The target was a thioredoxin family protein from Cyanophyceae.

Target sequence: MVLSVSERTFTKEVLESQVPVLVNFEAPWCGLCHIIKPLLLQFKSQCGEEIKLVEVNADDNFKLSTTYRLKTLPTLLLIQNGIVRKRLEGFRGREDFFAALSEIKDSYTNLPRTYNSTERRLKATTL

Starting minibinder sequence: SDEEAEELEKEYRKVSKLIDKYYKKLIKALEELEEAKEAGESGEELAKLDDKFWRAQKEYDAAVHERRRIKVLIEMLEQ

Here is the predicted structure of the unmutated complex.
Amino acid sequence: MVLSVSERTFTKEVLESQVPVLVNFEAPWCGLCHIIKPLLLQFKSQCGEEIKLVEVNADDNFKLSTTYRLKTLPTLLLIQNGIVRKRLEGFRGREDFFAALSEIKDSYTNLPRTYNSTERRLKATTL
Amino acid sequence: SDEEAEELEKEYRKVSKLIDKYYKKLIKALEELEEAKEAGESGEELAKLDDKFWRAQKEYDAAVHERRRIKVLIEMLEQ
Repeated sequence: MVLSVSERTFTKEVLESQVPVLVNFEAPWCGLCHIIKPLLLQFKSQCGEEIKLVEVNADDNFKLSTTYRLKTLPTLLLIQNGIVRKRLEGFRGREDFFAALSEIKDSYTNLPRTYNSTERRLKATTL
Repeated sequence: SDEEAEELEKEYRKVSKLIDKYYKKLIKALEELEEAKEAGESGEELAKLDDKFWRAQKEYDAAVHERRRIKVLIEMLEQ
């Protein structure tokens, strides 16, 4: 189960979080969003309590969509200490998606590195 | 204006046709991938079919997103 976050709960659940938060911006009509959700749950299982996973419905939370300048869905933001550290979007395929998640695990958890030295073309936009 | 509304309605219809086209491509790509899985295909063939499916889904999602954007603009003109 992924915690659903809204404009009313975003500050508490994301900006004030004691651990890094991976924010999945999605929408019910977005097919890729449905495809990646179980993959994100598997990723969260691997990361335990070191990374918090939440989702935000971009259609229902227009102020958040505007604030973070969403262009495509899904868009993932890694937020740590209230600051966007990674912006991931425009995934070209399943391998590209997994590579992006592996980098987050290696960079933001104390778990052993599971993915290394892959030349990545990140579509991430640093804020 | 009436001209802006007419143009947006034309774009809405154009994107709707594109969505129908992309939906058919998406379903075909999914069927091909599922058939390959049932046939016991593996390795590079499954990866190629999976990439094809991913791209078809991405195209479909983008077209749906565009149509929703157009609908919002039409509704703004009606206010």

All structures and changes in binding reported here were computed, not measured.

Round 1 combined Glu35 to Asp, Lys58 to Asn and Asp61 to His. Carrying these mutations, the binder was predicted to bind far less well than the baseline, the starting design. No reliable placement on the target emerged. On the binder's second helix, Lys58 had hydrogen-bonded to the backbone of target Gly90 and Phe91, and Asp61 to that of Gly31 and Leu32. Glu35, on the first helix, had no lasting contact, so the other two mutations were the likelier causes.

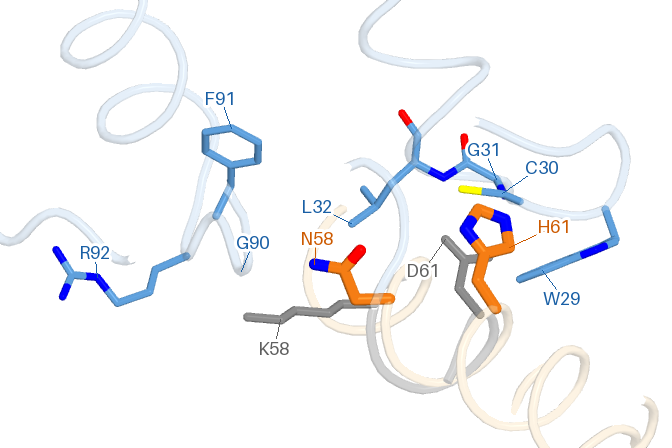
Asp61 to His and Lys58 to Asn, overlaid on the earlier pose near target Gly31, Leu32, Gly90 and Phe91, with old side chains gray, new ones orange and target residues blue. Dashes in these pictures mark polar contacts in a single prediction; the text follows the consensus of the predictions, so the two can differ.

Round 2 changed His65 to Leu. In this variant, the binder's predicted hold on the target was stronger. Histidine had touched only the target's Trp29, whereas leucine also reached loop residues Lys71, Thr72 and Leu73. A branched, nonpolar side chain probably fitted better between the tryptophan and that loop. Further along the helix, binder Val72 gained contact with target Phe62. Leu65 was carried into the baseline.

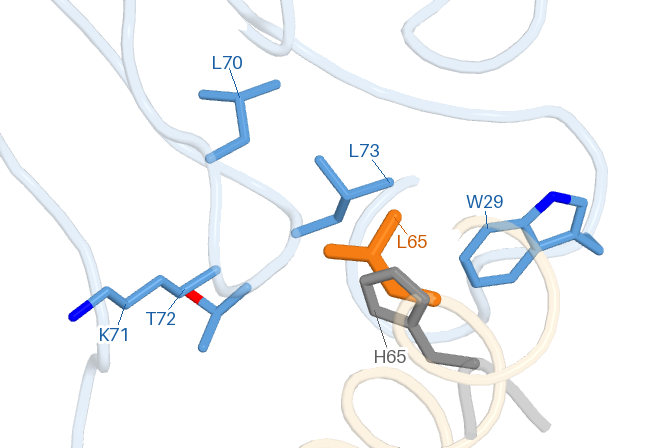
His65 to Leu, beside target Trp29 and the stretch from Leu70 to Leu73.

Round 3 introduced Asp50 to Glu, Asp61 to Leu and Ala62 to Val, and the result was a steep decline in predicted binding. The complex had no dependable pose. Binder Asp50 had formed a salt bridge with target Arg94, and Ala62 had only grazed Lys71 and Thr72. Glutamate preserved the charge at 50, but a leucine side chain could not replace Asp61's hydrogen bonds, a plausible though untested cause.

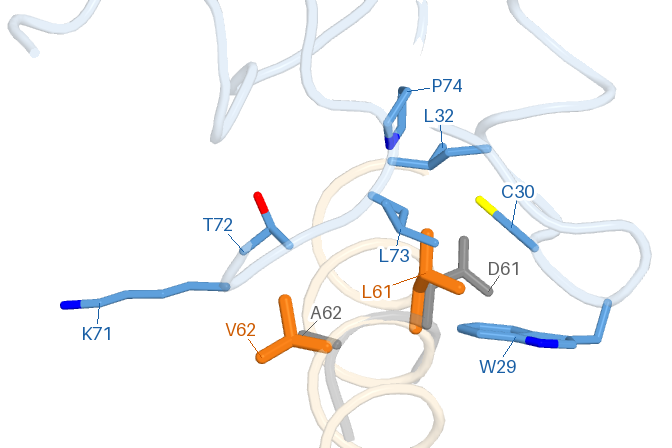
Asp61 to Leu and Ala62 to Val, overlaid on the earlier pose near target Cys30, Leu32, Lys71 and Thr72.

For the round 4 binder, carrying Arg55 to Glu, Asp61 to Asn and Leu65 to Glu, modelled association was strongly disfavored relative to the baseline. Its position on the target was again uncertain. Binder Arg55 had merely brushed target Arg92. The other mutations removed the charge facing target Gly31 and Leu32 and put one where leucine had lain against Trp29 and Leu73, and either could have been costly.

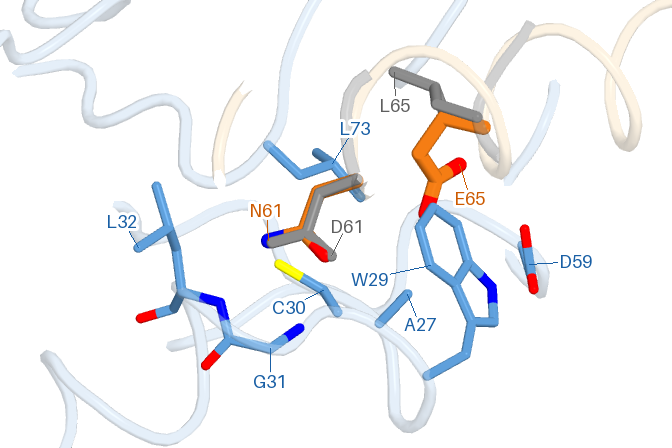
Asp61 to Asn and Leu65 to Glu, overlaid on the earlier pose near target Trp29, Gly31, Leu32 and Leu73.

Round 5 brought Gln57 to Lys, Lys58 to Arg and Arg68 to Trp. With these, predicted binding was severely impaired. No convincing pose was found. Binder Arg68 had rested on target Trp29 while pairing with Asp59, a salt bridge that tryptophan could not make. The new side chains at 57 and 58 may also have fitted poorly around target Leu32.

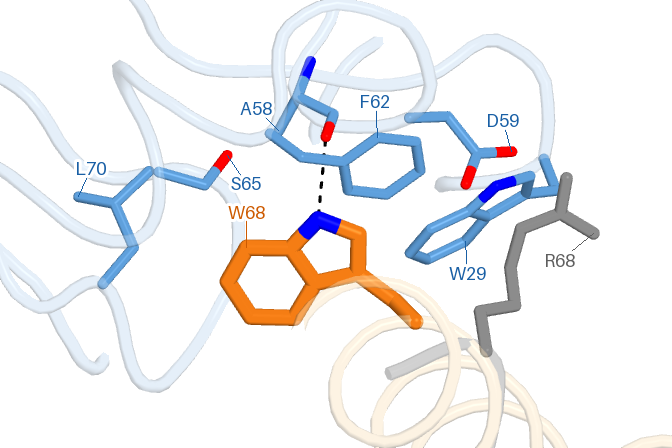
Arg68 to Trp, near target Trp29, Asp59 and Phe62.

In the round 6 variant, with Ala47 to Thr, Lys58 to Thr and Arg69 to Gln, the computed hold was stronger than the baseline's. Binder position 47 stayed clear of the target. Thr58 gave up lysine's contact with target Leu32 and its hydrogen bond to Gly90, but still touched Gly90 and bonded to the Phe91 backbone. Gln69, where arginine had made no stable contact, lay against target Phe62 and hydrogen-bonded to the Leu70 backbone. Binder Arg55 also settled against target Arg92, while Trp54 lost a hydrogen bond to Phe91. Both new interface side chains seemed suited to exposed loop backbone, but neither was tested alone. All three mutations joined the baseline.

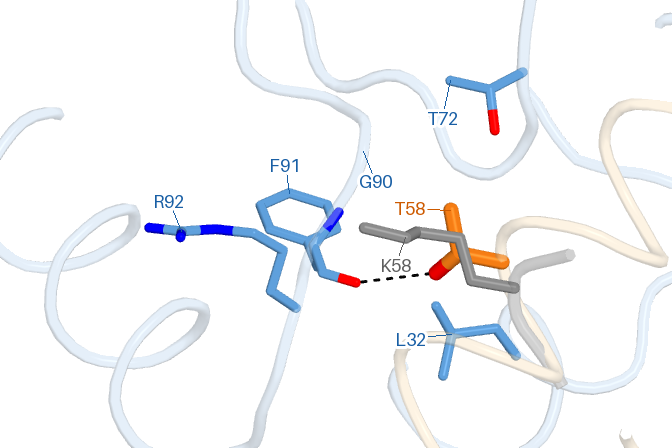
Lys58 to Thr, near target Leu32, Gly90 and Phe91.

Round 7 introduced Gln57 to Arg, Asp61 to Thr and Ala62 to Gln, giving a large drop in predicted binding. The binder could not be placed with any certainty. Its Gln57 and Ala62 had sat against target Gly31, Leu32 and Thr72, and larger residues may have crowded them. Asp61 had bonded to the start of a target helix, where free backbone NH groups typically welcome a carboxylate, and neutral threonine was probably a poor substitute.

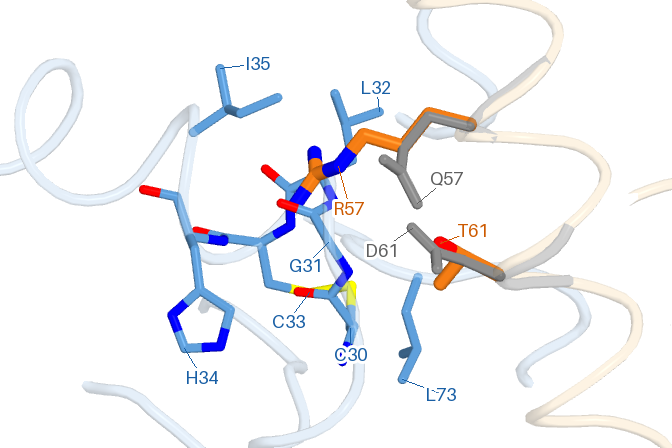
Asp61 to Thr and Gln57 to Arg, overlaid on the earlier pose near target Cys30, Gly31 and Leu32.

For the round 8 binder, carrying Gln57 to Asp, Leu65 to Met and Gln69 to His, predicted association was less favorable than for the baseline. Asp57 gained a hydrogen bond to the target's Leu32 backbone, but binder Asp61 lost its bonds there and at Gly31, as if the two carboxylates competed. Met65 reached target Ala58 but left Lys71 and Thr72. His69 scarcely met Phe62 and lacked the bond to Leu70. New backbone hydrogen bonds from binder Thr58 and Ala62 to target Thr72 evidently did not compensate.

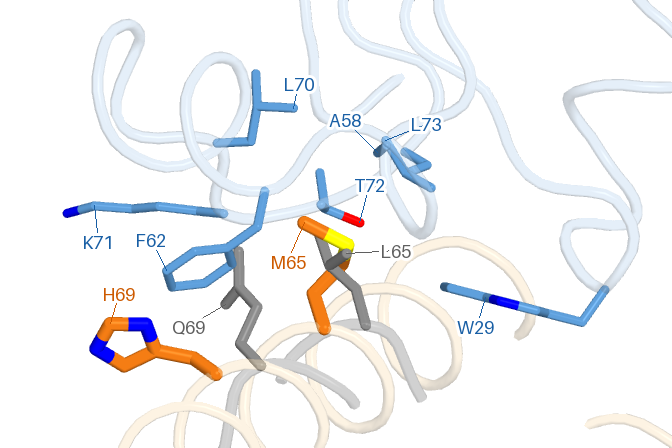
Leu65 to Met and Gln69 to His, near target Trp29, Phe62 and Leu70 to Leu73.

Round 9 changed Trp54 to Tyr, and the binder was much impaired in predicted binding. Tryptophan had spanned a hydrophobic patch of target Leu32, Ile35, Ile36, Phe91 and Phe97, alongside Gly93 and Arg94. Tyrosine touched Arg92 and hydrogen-bonded to Arg94, but no longer reached Ile36 or either phenylalanine. Binder Thr58 also lost its grip on target Gly90 and Phe91. The smaller ring apparently left nonpolar surface uncovered, which a new hydrogen bond did not repay.

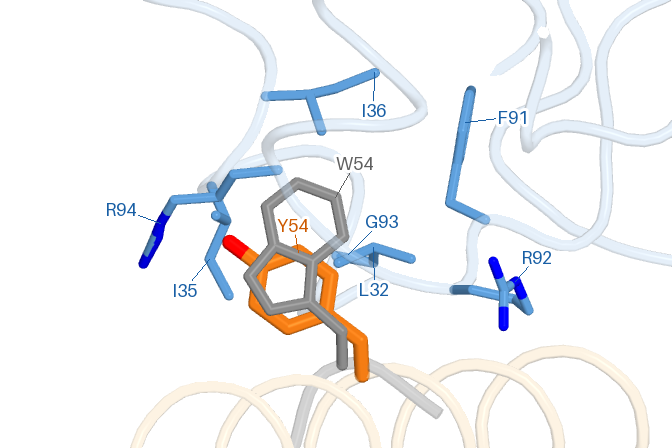
Trp54 to Tyr, among target Leu32, Ile35, Ile36, Phe91 and Arg94.

Round 10 changed Trp54 to Val. This variant's modelled hold was weaker than the baseline's. Valine touched only target Arg92 and Gly93, leaving the hydrophobic patch altogether, which again suggested a need for tryptophan's broad ring. Its own contacts did not explain why it cost less than tyrosine, although this time the neighboring binder residues kept theirs.

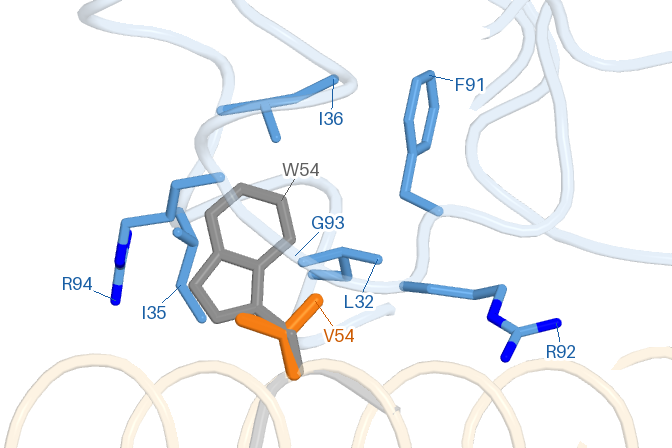
Trp54 to Val, among target Leu32, Ile35, Phe91, Arg92 and Gly93.

Round 11 introduced Arg55 to Ile, Leu65 to Lys and Gln69 to His, and predicted binding fell sharply. Ile55 hardly reached target Arg92, Lys65 retained only Trp29, and His69 made no persistent contact. Positions 65 and 69 thus both let go of the target loop from Leu70 to Leu73, and binder Thr58 lost Gly90 and Phe91. Lysine's charge may have been unwelcome where leucine had packed, though its effect was not isolated.

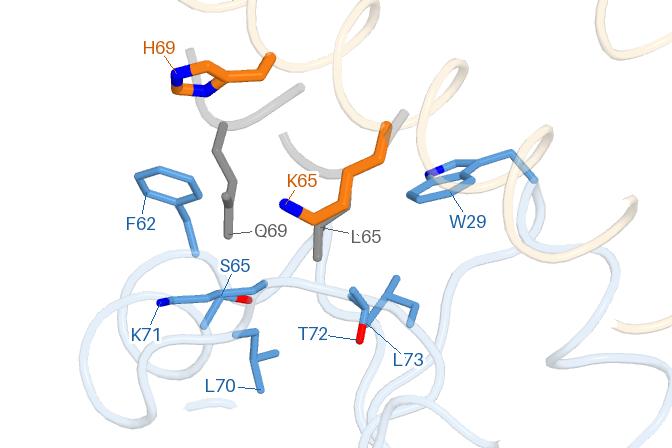
Leu65 to Lys and Gln69 to His, near target Trp29, Phe62 and Leu70 to Leu73.

For the round 12 binder, carrying Asp50 to Asn, Asp51 to Trp and Arg55 to Gly, computed association was heavily disfavored. No trustworthy pose resulted. Asparagine lacked the charge to pair with target Arg94, tryptophan added bulk where Asp51 had skimmed target Arg92 to Arg94, and glycine removed the side chain that had leaned on Arg92. Glycine also tends to destabilize helices, so any of the three might have contributed.

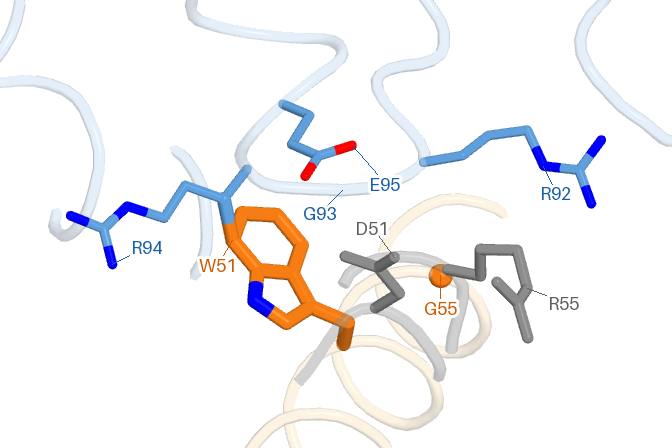
Asp51 to Trp and Arg55 to Gly, near target Arg92, Gly93 and Arg94.

Round 13 combined Thr58 to Val, Asp61 to Glu and Arg68 to Gln, leaving the binder greatly impaired in predicted binding. Glu61 kept the hydrogen bonds to target Gly31 and Leu32, consistent with that site suiting a carboxylate. Val58, similar in shape to threonine but without its hydroxyl, lost the bond to target Phe91. Gln68 still touched target Asp59 but lost the salt bridge and the contact with Trp29. These losses offered a likely explanation, along with binder Phe53 leaving target Ile35.

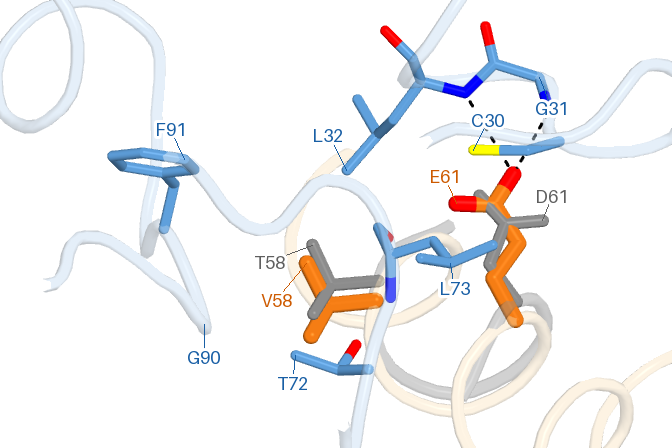
Asp61 to Glu and Thr58 to Val, near target Gly31, Leu32, Gly90 and Phe91.

In the round 14 variant, with Gln57 to Thr, Leu65 to Phe and Val72 to Glu, the predicted hold was far weaker. Each new side chain touched the same target residues as its predecessor, so those contacts alone did not explain the result. Elsewhere, binder Thr58 and Gln69 lost their hydrogen bonds to the target backbone, although Trp54 regained one. The bulkier Phe65 may have shifted the helix, and Glu72 set a charge against the target's nonpolar Phe62.

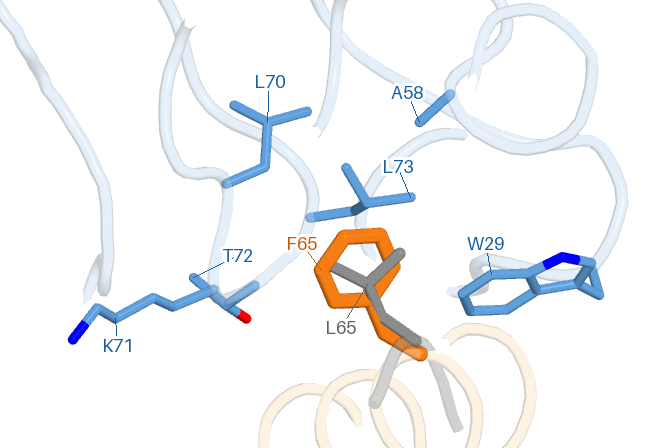
Leu65 to Phe, beside target Trp29 and Leu70 to Leu73.

Round 15 introduced Asp51 to Phe, Arg55 to Tyr and Gln57 to Asn, producing a major decline in modelled binding. Phe51 lay against target Arg92, but Tyr55 lost that contact, and the shorter Asn57 kept Leu32 without reaching Gly31. Binder Asp50 exchanged its salt bridge with target Arg94 for a backbone hydrogen bond, and Trp54 lost Ile35. The mutations seemed to have unsettled the contacts around the tryptophan.

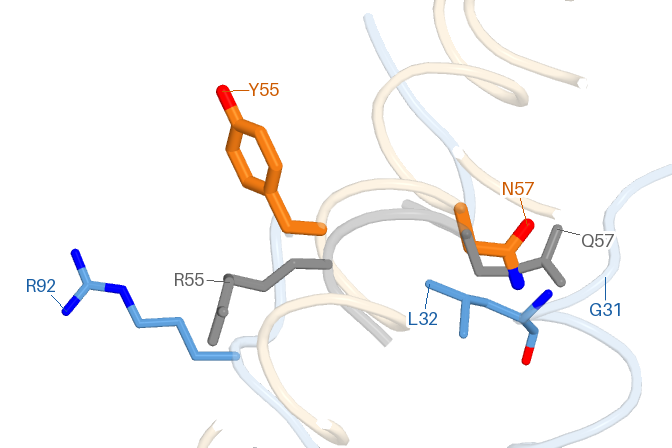
Gln57 to Asn and Arg55 to Tyr, near target Gly31, Leu32 and Arg92.

For the round 16 binder, carrying Asp50 to Ser, Gln57 to Arg and Val64 to Leu, predicted association was far less favorable. Arg57 still met target Gly31 and Leu32, and Leu64 still met Trp29, but Ser50 had no regular partner. The missing salt bridge to target Arg94 was the clearest loss, though the two larger side chains could also have contributed.

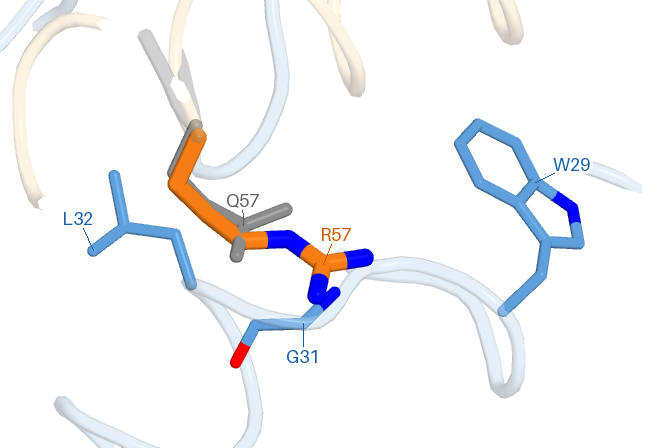
Gln57 to Arg, near target Trp29, Gly31 and Leu32.

The best design overall was the baseline from round 6, carrying Ala47 to Thr, Lys58 to Thr, His65 to Leu and Arg69 to Gln. It was predicted to bind far better than the starting design, with a confidently modelled interface.

Final sequence: SDEEAEELEKEYRKVSKLIDKYYKKLIKALEELEEAKEAGESGEELTKLDDKFWRAQTEYDAAVLERRQIKVLIEMLEQ

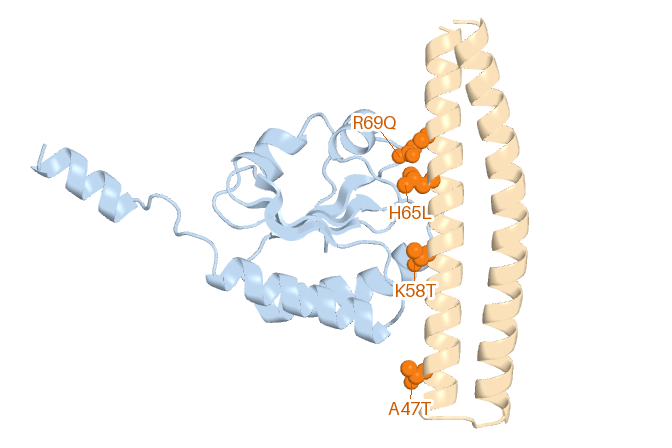
The final complex, with the target pale blue, the binder pale orange and side chains that differ from the start as orange spheres.

Against this target, the predictions favored one helix with two hydrophobic anchors. Binder Trp54 covered the patch formed by target Leu32, Ile35, Ile36, Phe91 and Phe97, and Leu65 fitted between Trp29 and the loop from Leu70 to Leu73. These preferences were the best supported, since each rested on single mutations. Binder Phe53 on target Ile35, Val64 on Trp29, and Val72, Leu73 and Met76 on Phe62 extended the nonpolar contact.

Around the anchors, on the less direct evidence of combined mutations, the predictions favored polar side chains with specific partners. Binder Asp61 offered a carboxylate to the backbone of target Gly31 and Leu32, with neutral Gln57 alongside, while Thr58 and Gln69 bonded to the backbone of Phe91 and Leu70. Binder Asp50 and Arg68 paired with target Arg94 and Asp59. The changes to avoid, by these predictions, were a smaller residue at 54, a charge at 65, loss of the carboxylate at 61, and removal of either salt bridge.